Tuning a minibinder against a Pseudomonas phage protein

The target, a Pseudomonas phage protein or possibly one domain of it: MTEFKREDRYIIIKRNDLKKVPVAYRSALVDPMFSLLSHLPRRECVVVEHDWPEYHLVWAMIKHRMAGKPVPDFNLWRRADELQQRLTAADERADVLEGLLRLLAELPGVRTSGMWDRVVDALKPAEAAHDFSMIGTEKMHPMEYDEP

The starting binder: SARTNALLKAALDQIPWAEELNRAVAAGGKGPILRGISPDDVKKINELYKLIRIRVAQIVEDQKKDQQ

Here is the predicted structure of the unmutated complex.
């Protein structure tokens, strides 16, 4: 079964953003844009911006339809999104705790011998000792985040 | 997660040492555990220990909710 993948098939221009084009360039850029659009098919659609509350739900609904699954219940999806946010927050709390332990270990006289070796050993071989790479490059799907 | 549990264990292992430090301070500020530790450092240690306890409590509470 093919996994759903988001595709970059559309160029979306918000009409109010056209006012941000410098005045000197508008006749050279905005007028030809409308002429180009007159040669293209008109498409009826709904646009949901990434910071709207519905954004992740709409993507989940599309993903389920493309996989042949029932459309998710709004309340169930909302609870799943809250869980995803809690997992992200849990990772941040672990980072803060690690930082506090490092600050504590830098103070004179504090006894932490072997502490970091034990932390490293507990993480072998399931994860590398550094988990920063998971945050920096890979986007987790809202509905699938609770998988390791 | 394994990382979170390892960090919790590390933090919990520090608690007995921090409790002994505070008992030595309360008993008059003398003792072998205070050797090489200035009063300003005791203050910083206690501030960090309080923050660590708060963070540990938050993580434990979150783990309880995840097990519901």
């Amino acid at each position: 079964m093919t996994e759903f993948k988001r595709e970059d098939r559309y160029i979306i221009i918000k009409r109010n953003d056209l006012k941000k084009v410098p005045v000197a360039y508008r006749s050279a850029l905005v007028d030809p844009m409308f002429s180009l659009l007159s040669h293209l098919p008109r498409r009826e659609c709904v646009v949901v911006e990434h910071d709207w509350p519905e954004y992740h739900l709409v993507w989940a609904m599309i993903k389920h339809r493309m996989a042949g699954k029932p459309v998710p219940d709004f309340n169930l999806w909302r609870r799943a999104d809250e869980l995803q946010q809690r997992l992200t927050a849990a990772d941040e709390r672990a980072d803060v705790l690690e930082g506090l332990l490092r600050l504590l270990a830098e103070l004179p006289g504090v006894r932490t011998s072997g502490m970091w070796d034990r932390v490293v050993d507990a993480l072998k071989p399931a994860e590398a000792a550094h988990d920063f790479s998971m945050i920096g490059t890979e986007k987790m799907h809202p509905m699938e985040y609770d998988e390791p | 997660s394994a990382r979170t549990n390892a960090l919790l264990k590390a933090a919990l292992d520090q608690i007995p040492w921090a409790e002994e430090l505070n008992r030595a301070v309360a008993a008059g500020g003398k003792g072998p555990i205070l050797r090489g530790i200035s009063p300003d450092d005791v203050k910083k240690i206690n501030e960090l220990y309080k923050l660590i306890r708060i963070r540990v409590a938050q993580i434990v509470e979150d783990q309880k909710k995840d097990q519901q």

The site is a mostly helical stretch of the target, from Arg86 to Ala126, mixing hydrophobic and charged side chains. The 68-residue binder meets it with two helices and a loop. Below, residues numbered up to 68 are the binder's, and higher numbers are the target's. Every structure and outcome here is computed, and none is measured.

1. What does Ile59Gln do in helix 2, where the isoleucine lies against the target's Arg93 and Leu97? It is predicted to diminish binding relative to the starting design. No reliable pose emerges, perhaps because a polar amide makes a poor partner for Leu97.

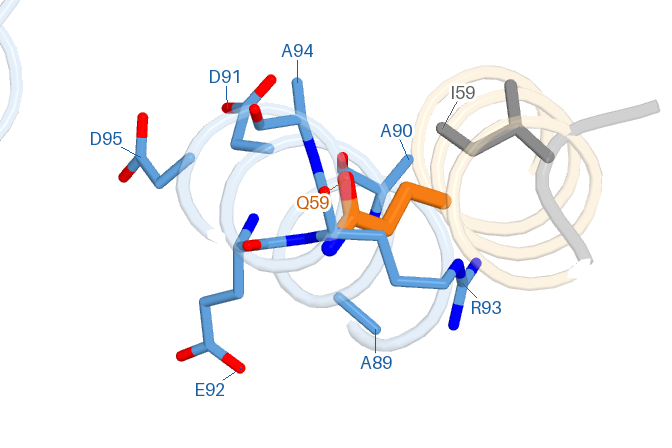
Ile59Gln overlaid on the earlier pose near Arg93 and Ala94, with the old side chain gray, the new one orange and target residues blue. Throughout, dashed lines are the polar contacts of just the one model drawn; the text follows the consensus of the predictions, so the two can differ.

2. How do Ala11Thr, Asp13Glu and Leu48Gly fare together? Ala11 grazes Leu97 and Leu101, Asp13 grazes Arg118, and Leu48 rests on Leu103 and Leu104. The variant scores below the starting design, and its placement is uncertain. Glycine may loosen helix 2 while removing a contact, but no change is tested alone.

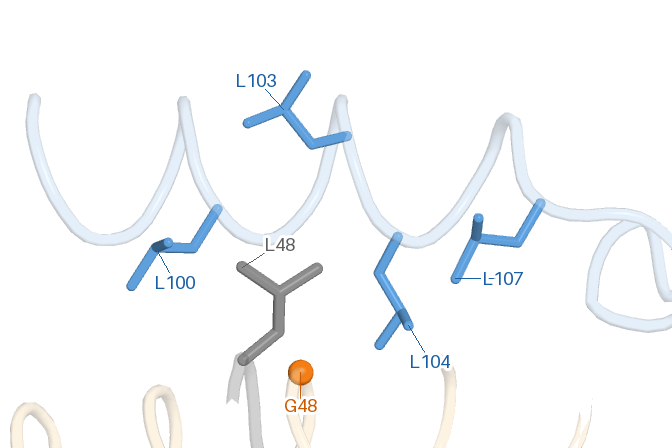
Leu48Gly beside Leu100, Leu103, Leu104 and Leu107.

3. What follows from Trp17Asp in helix 1, where the ring meets Val110 and Arg111? The change is predicted to diminish binding and leaves no dependable pose. A small carboxylate probably cannot replace the ring's broad nonpolar surface, even with an arginine nearby.

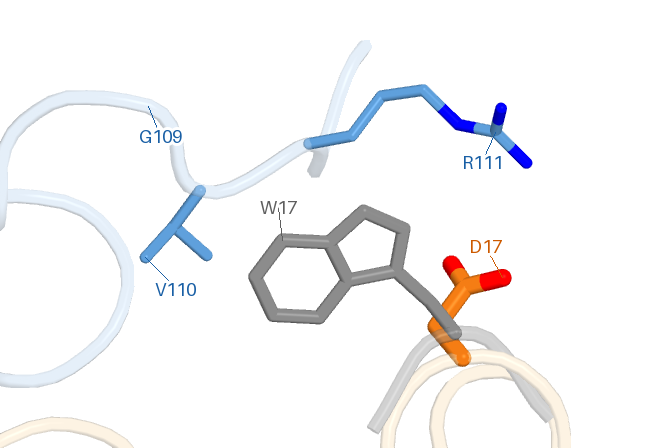
Trp17Asp overlaid near Gly109, Val110 and Arg111.

4. And Ala2Gly, Arg3Phe and Asp13Tyr, all in helix 1? Ala2 and Asp13 only brush Leu123 and Arg118, respectively, while Arg3 touches Ala94 and forms salt bridges with Asp95 and Glu98. This set scores below the starting design, with no settled pose. Losing the positive charge beside two target acids is one plausible cause.

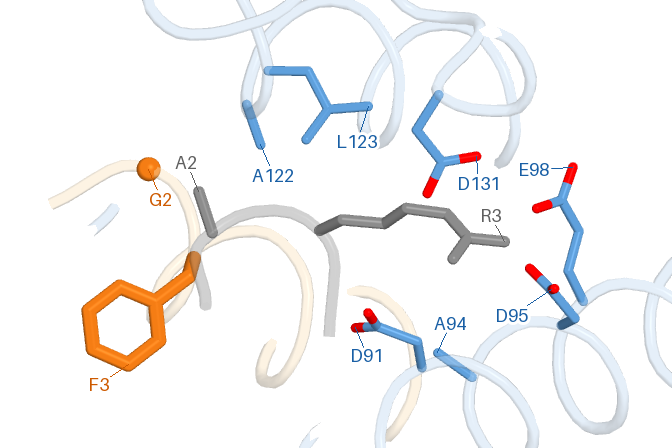
Arg3Phe and Ala2Gly overlaid near Asp95, Glu98 and Leu123.

5. How does helix 2 respond to Ile45Leu, Leu48Ile and Arg55Ser? Ile45 contacts Leu104 and Val110, Leu48 contacts Leu103 and Leu104, and Arg55 lies along Val96, Leu97 and the like-charged Arg93. The result is about level with the starting design, which stays. Leu45 and Ile48 keep those contacts and add Leu107, Ser55 hardly reaches the target, and Gln58 gains a hydrogen bond to Arg93. Lost packing may offset relief from charge repulsion.

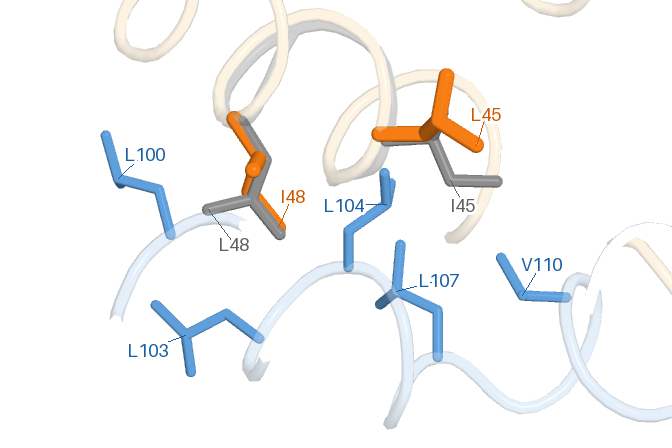
Leu48Ile and Ile45Leu near Leu103, Leu104, Leu107 and Val110, with the old binder overlaid on the new pose.

6. What about Arg3Asn, Leu8Phe and Ala10Ile? Arg3 pairs with Asp95 and Glu98, Leu8 skims Leu97, and Ala10 sits against Met115. Together they are predicted to diminish binding, and the pose is unresolved. Asparagine cannot form arginine's salt bridges, though the other changes may contribute.

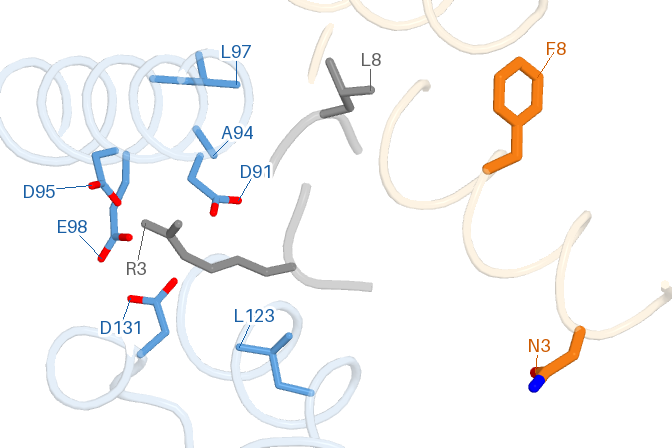
Arg3Asn and Leu8Phe overlaid near Asp95, Leu97 and Glu98.

7. What happens with Leu48Phe alone, where the leucine faces Leu103 and Leu104? It scores below the starting design. Without a trustworthy pose the reason is a guess, but a rigid ring may fit poorly among these leucines.

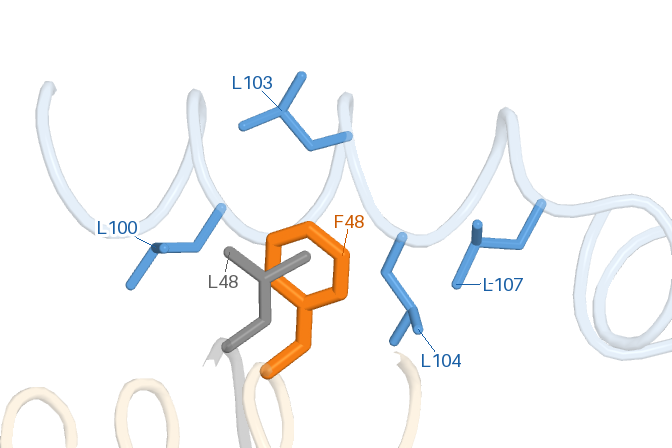
Leu48Phe among Leu100, Leu103, Leu104 and Leu107.

8. What happens with Gln14Phe in helix 1, where the glutamine just reaches Arg111, Thr112 and Met115? It is predicted to boost binding greatly and becomes the best design so far. The ring settles against Leu104 and Met115, probably covering a hydrophobic patch that glutamine used poorly. Trp17 moves from Val110 to Met115, Leu7 gains Leu101 and Asp13 gains Arg118, while Val56 leaves Leu97.

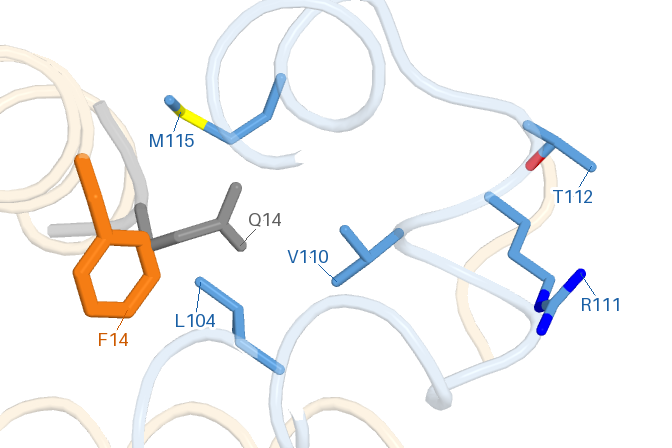
Gln14Phe near Leu104, Arg111, Thr112 and Met115.

9. With Phe14 in place, how do Arg3His, Asp13Tyr and Ile59Trp perform? Arg3 bridges Asp95 and Glu98, Asp13 touches Arg118, and Ile59 touches Arg93 and Leu97. They score below the best design so far. His3 offers only a hydrogen bond to Glu98, Tyr13 meets Met115 and Arg118, Trp59 meets Ala94 and Leu97, and Leu7 loses Leu97. The added aromatic surface may not repay the lost salt bridges.

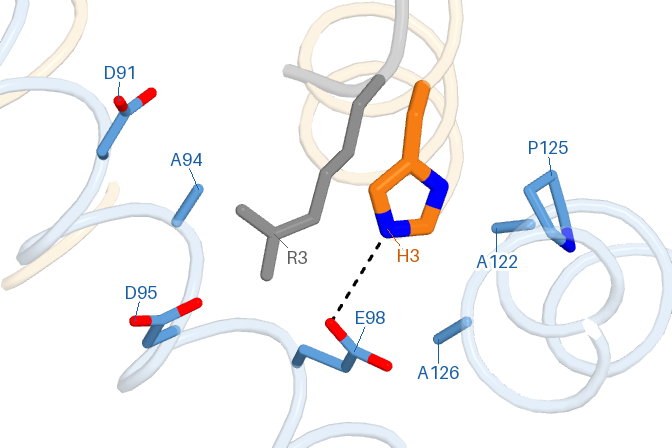
Arg3His near Ala94, Asp95 and Glu98.

10. What comes of Ala10Leu, Leu48Lys and Lys65Ile? Ala10 now only skirts Leu101, Met115 and their neighbors, Leu48 lies on Leu103 and Leu104, and Lys65 grazes Arg86. The combination is predicted to diminish binding sharply, with no credible pose. A charge at position 48, amid target leucines, is a likely but unisolated cause.

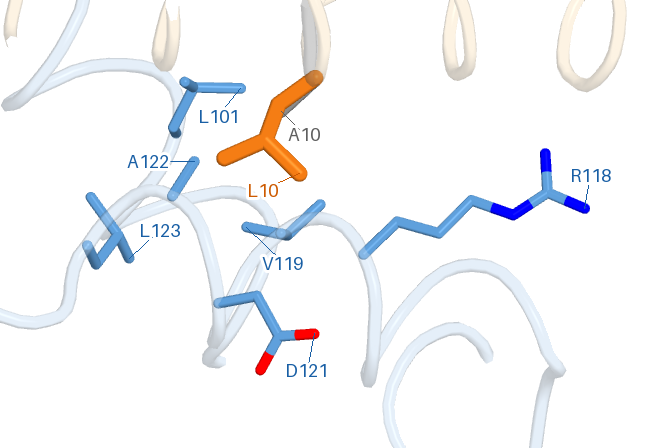
Ala10Leu overlaid near Leu101, Arg118, Val119 and Ala122.

11. How about Trp17Ser, Lys44Met and Ile45Val, whose original residues contact Met115, Leu107 and Val110, respectively? The variant scores far below the best design so far and cannot be placed reliably. Shrinking positions 17 and 45 plausibly strips away hydrophobic packing, consistent with Trp17Asp.

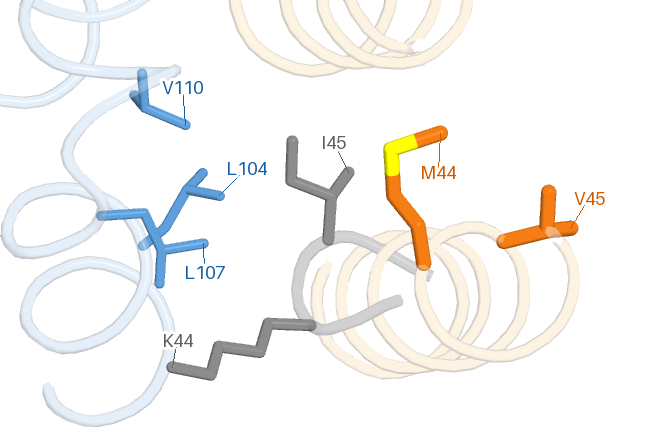
Ile45Val and Lys44Met overlaid near Leu104, Leu107 and Val110.

12. Where do Ala10Gly, Leu51Glu and Gln58Leu lead? Ala10 makes glancing contacts around Met115, Leu51 rests on Leu100, and Gln58 rests on Arg93. The trio is predicted to boost binding and becomes the best design so far. Glu51 still lies on Leu100, while Gly10 and Leu58 touch the target only lightly. These contacts do not explain the gain.

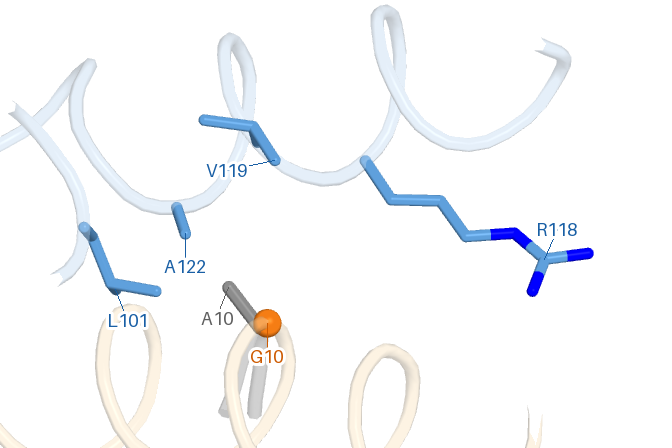
Ala10Gly near Leu101, Arg118, Val119 and Ala122.

13. What is the effect of Ala2Lys, where the alanine brushes Pro125? Predicted binding is essentially unchanged, so the change is not kept. Lysine also only brushes Pro125, and its charge apparently finds no steady partner.

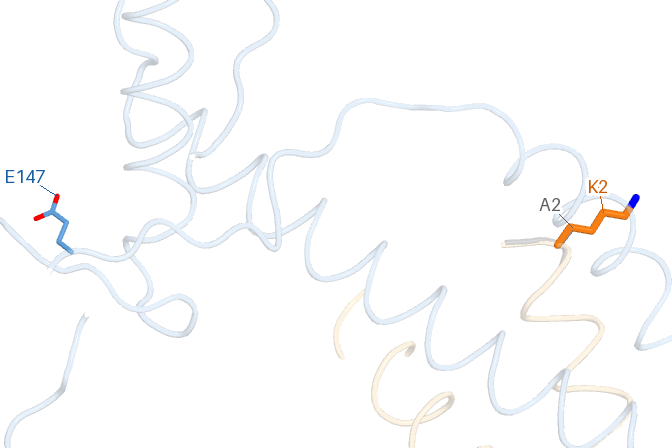
Ala2Lys with the target's Glu147.

14. How do Ala2Phe, Ile37Thr and Leu48Ala compare? Ala2 skims Pro125, Ile37 in the loop touches Gly109, and Leu48 spans Leu100, Leu103 and Leu104. They score about even with the best design so far and are set aside. Phe2 and Thr37 make much the same contacts, and Ala48 keeps only Leu104. Trp17 picks up Val110 and Ser113, which may compensate.

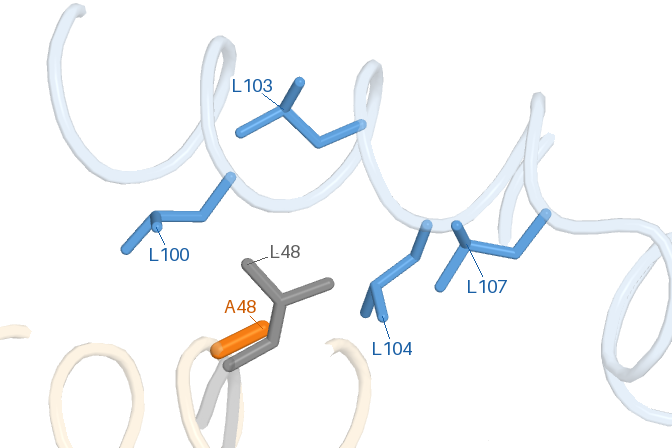
Leu48Ala beside Leu100, Leu103, Leu104 and Leu107.

15. What do Ala2Ile, Arg53Lys and Ala57Pro bring? Ala2 is at the fringe of Pro125, and Arg53 and Ala57 in helix 2 have no lasting target contact. The variant scores above the best design so far and replaces it. Ile2 now rests on Pro125, while Lys53 and Pro57 still lack steady contacts. Asp62 gains Ala90, and Asp66 loses its salt bridge to Arg86. The new packing may help, or proline may reshape the helix, but the credit cannot be divided.

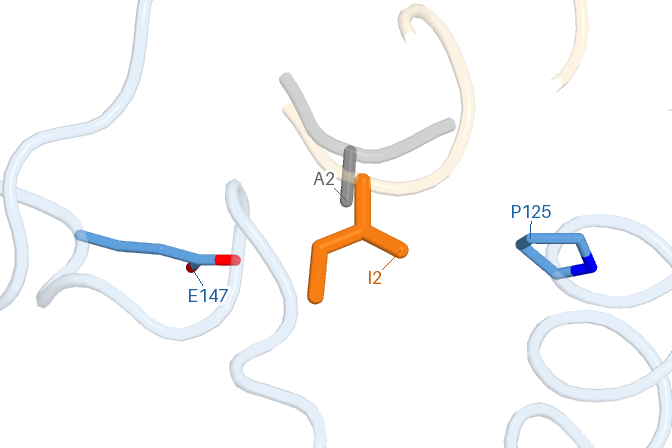
Ala2Ile with Pro125 and Glu147.

16. What results from Leu7His, Asp13Trp and Gly36Gln? Leu7 nestles among Ala94, Leu97, Glu98 and Leu101, Asp13 forms a salt bridge with Arg118, and Gly36 in the loop grazes Gly109 and Thr112. These changes are predicted to diminish binding. His7 trades Ala94 for Leu123, Trp13 touches Arg118 without a salt bridge, and Gln36 stays peripheral. Arg3 also slips off Ala94, and Leu48 off Leu100. A polar ring among leucines and a lost charge pair could both cost.

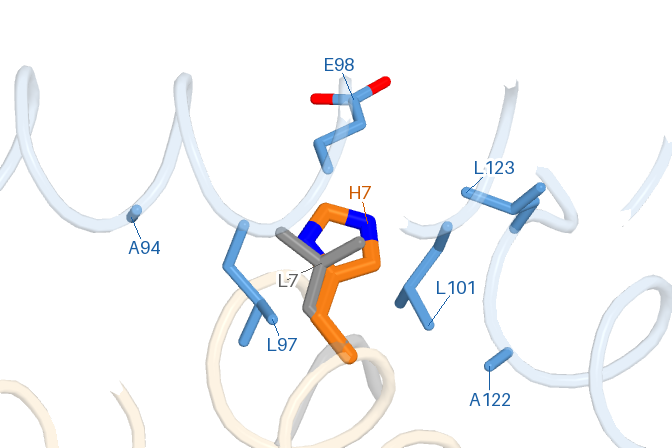
Leu7His near Ala94, Leu97, Glu98 and Leu101.

17. And Leu8Val, Ile37Leu and Ile52Gln? Leu8 skims Leu97, Ile37 touches Gly109, and Ile52 sits on Leu97 and Leu100. The set scores far below the best design so far, and no convincing pose remains. Gln52 is the main suspect because, like Gln59 earlier, it puts an amide where isoleucine covered Leu97.

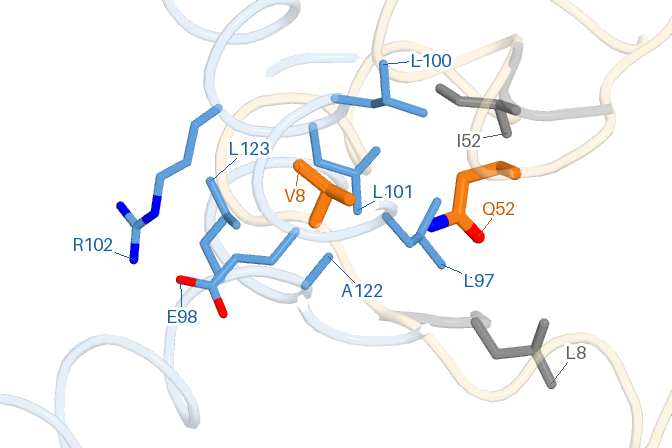
Ile52Gln and Leu8Val overlaid near Leu97, Leu100 and Leu101.

18. How do Leu7Met, Gly10Phe and Glu51Met turn out? Leu7 contacts Ala94, Leu97, Glu98 and Leu101, Gly10 skirts Met115, Arg118 and Ala122, and Glu51 lies on Leu100. Predicted binding holds roughly steady, and the changes are not kept. Both methionines preserve the old contacts, and Phe10 spreads across a patch including Leu101, Leu104, Met115 and Val119. Gly36 and Asp41 gain contacts, but Ala11 loses Leu97 and Leu48 loses Leu100, so the effects may cancel.

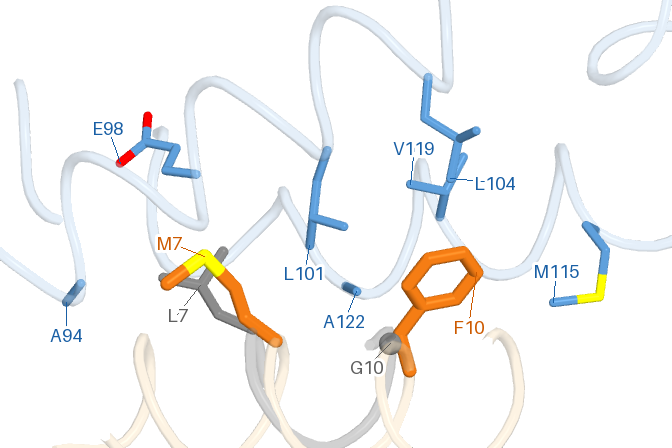
Leu7Met and Gly10Phe near Glu98, Leu101, Met115 and Val119.

The best design overall comes from trial 15 and carries Ala2Ile, Ala10Gly, Gln14Phe, Leu51Glu, Arg53Lys, Ala57Pro and Gln58Leu. It scores far above the start, with a confidently predicted interface.

Its sequence: SIRTNALLKGALDFIPWAEELNRAVAAGGKGPILRGISPDDVKKINELYKEIKIRVPLIVEDQKKDQQ

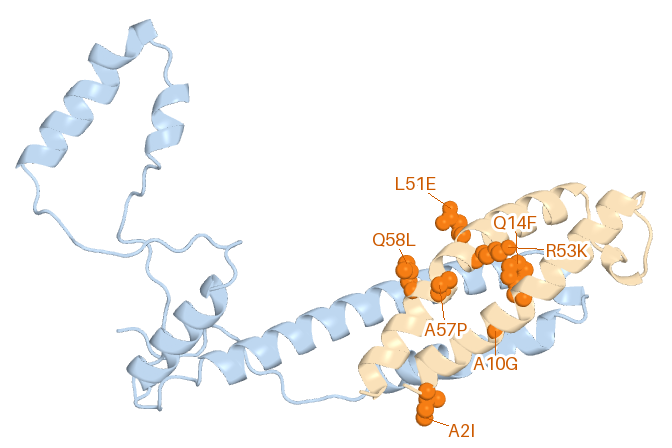
The final complex, with the target pale blue, the binder pale orange and side chains that differ from the start as orange spheres.

The predictions favor a binder that covers the target's hydrophobic face, from Leu97 to Met115. The clearest gain is phenylalanine at binder position 14, against Leu104 and Met115, with tryptophan retained at 17. They also favor aliphatic side chains at 7, 45, 48, 52 and 59. Position 48 accepts isoleucine or alanine alongside other changes, but phenylalanine there is predicted to diminish binding.

Around that core, the favored design pairs Arg3 with the target's Asp95 and Glu98, Asp13 with Arg118, and Asp62 with Arg93, though none of these pairs is tested alone. Positions 2, 10 and 51 accept varied side chains. The predictions argue against glutamine at 59 and aspartate at 17. Less certainly, since the changes came in groups, they argue against replacing Arg3, polar residues at 7 or 52, and glycine or lysine at 48.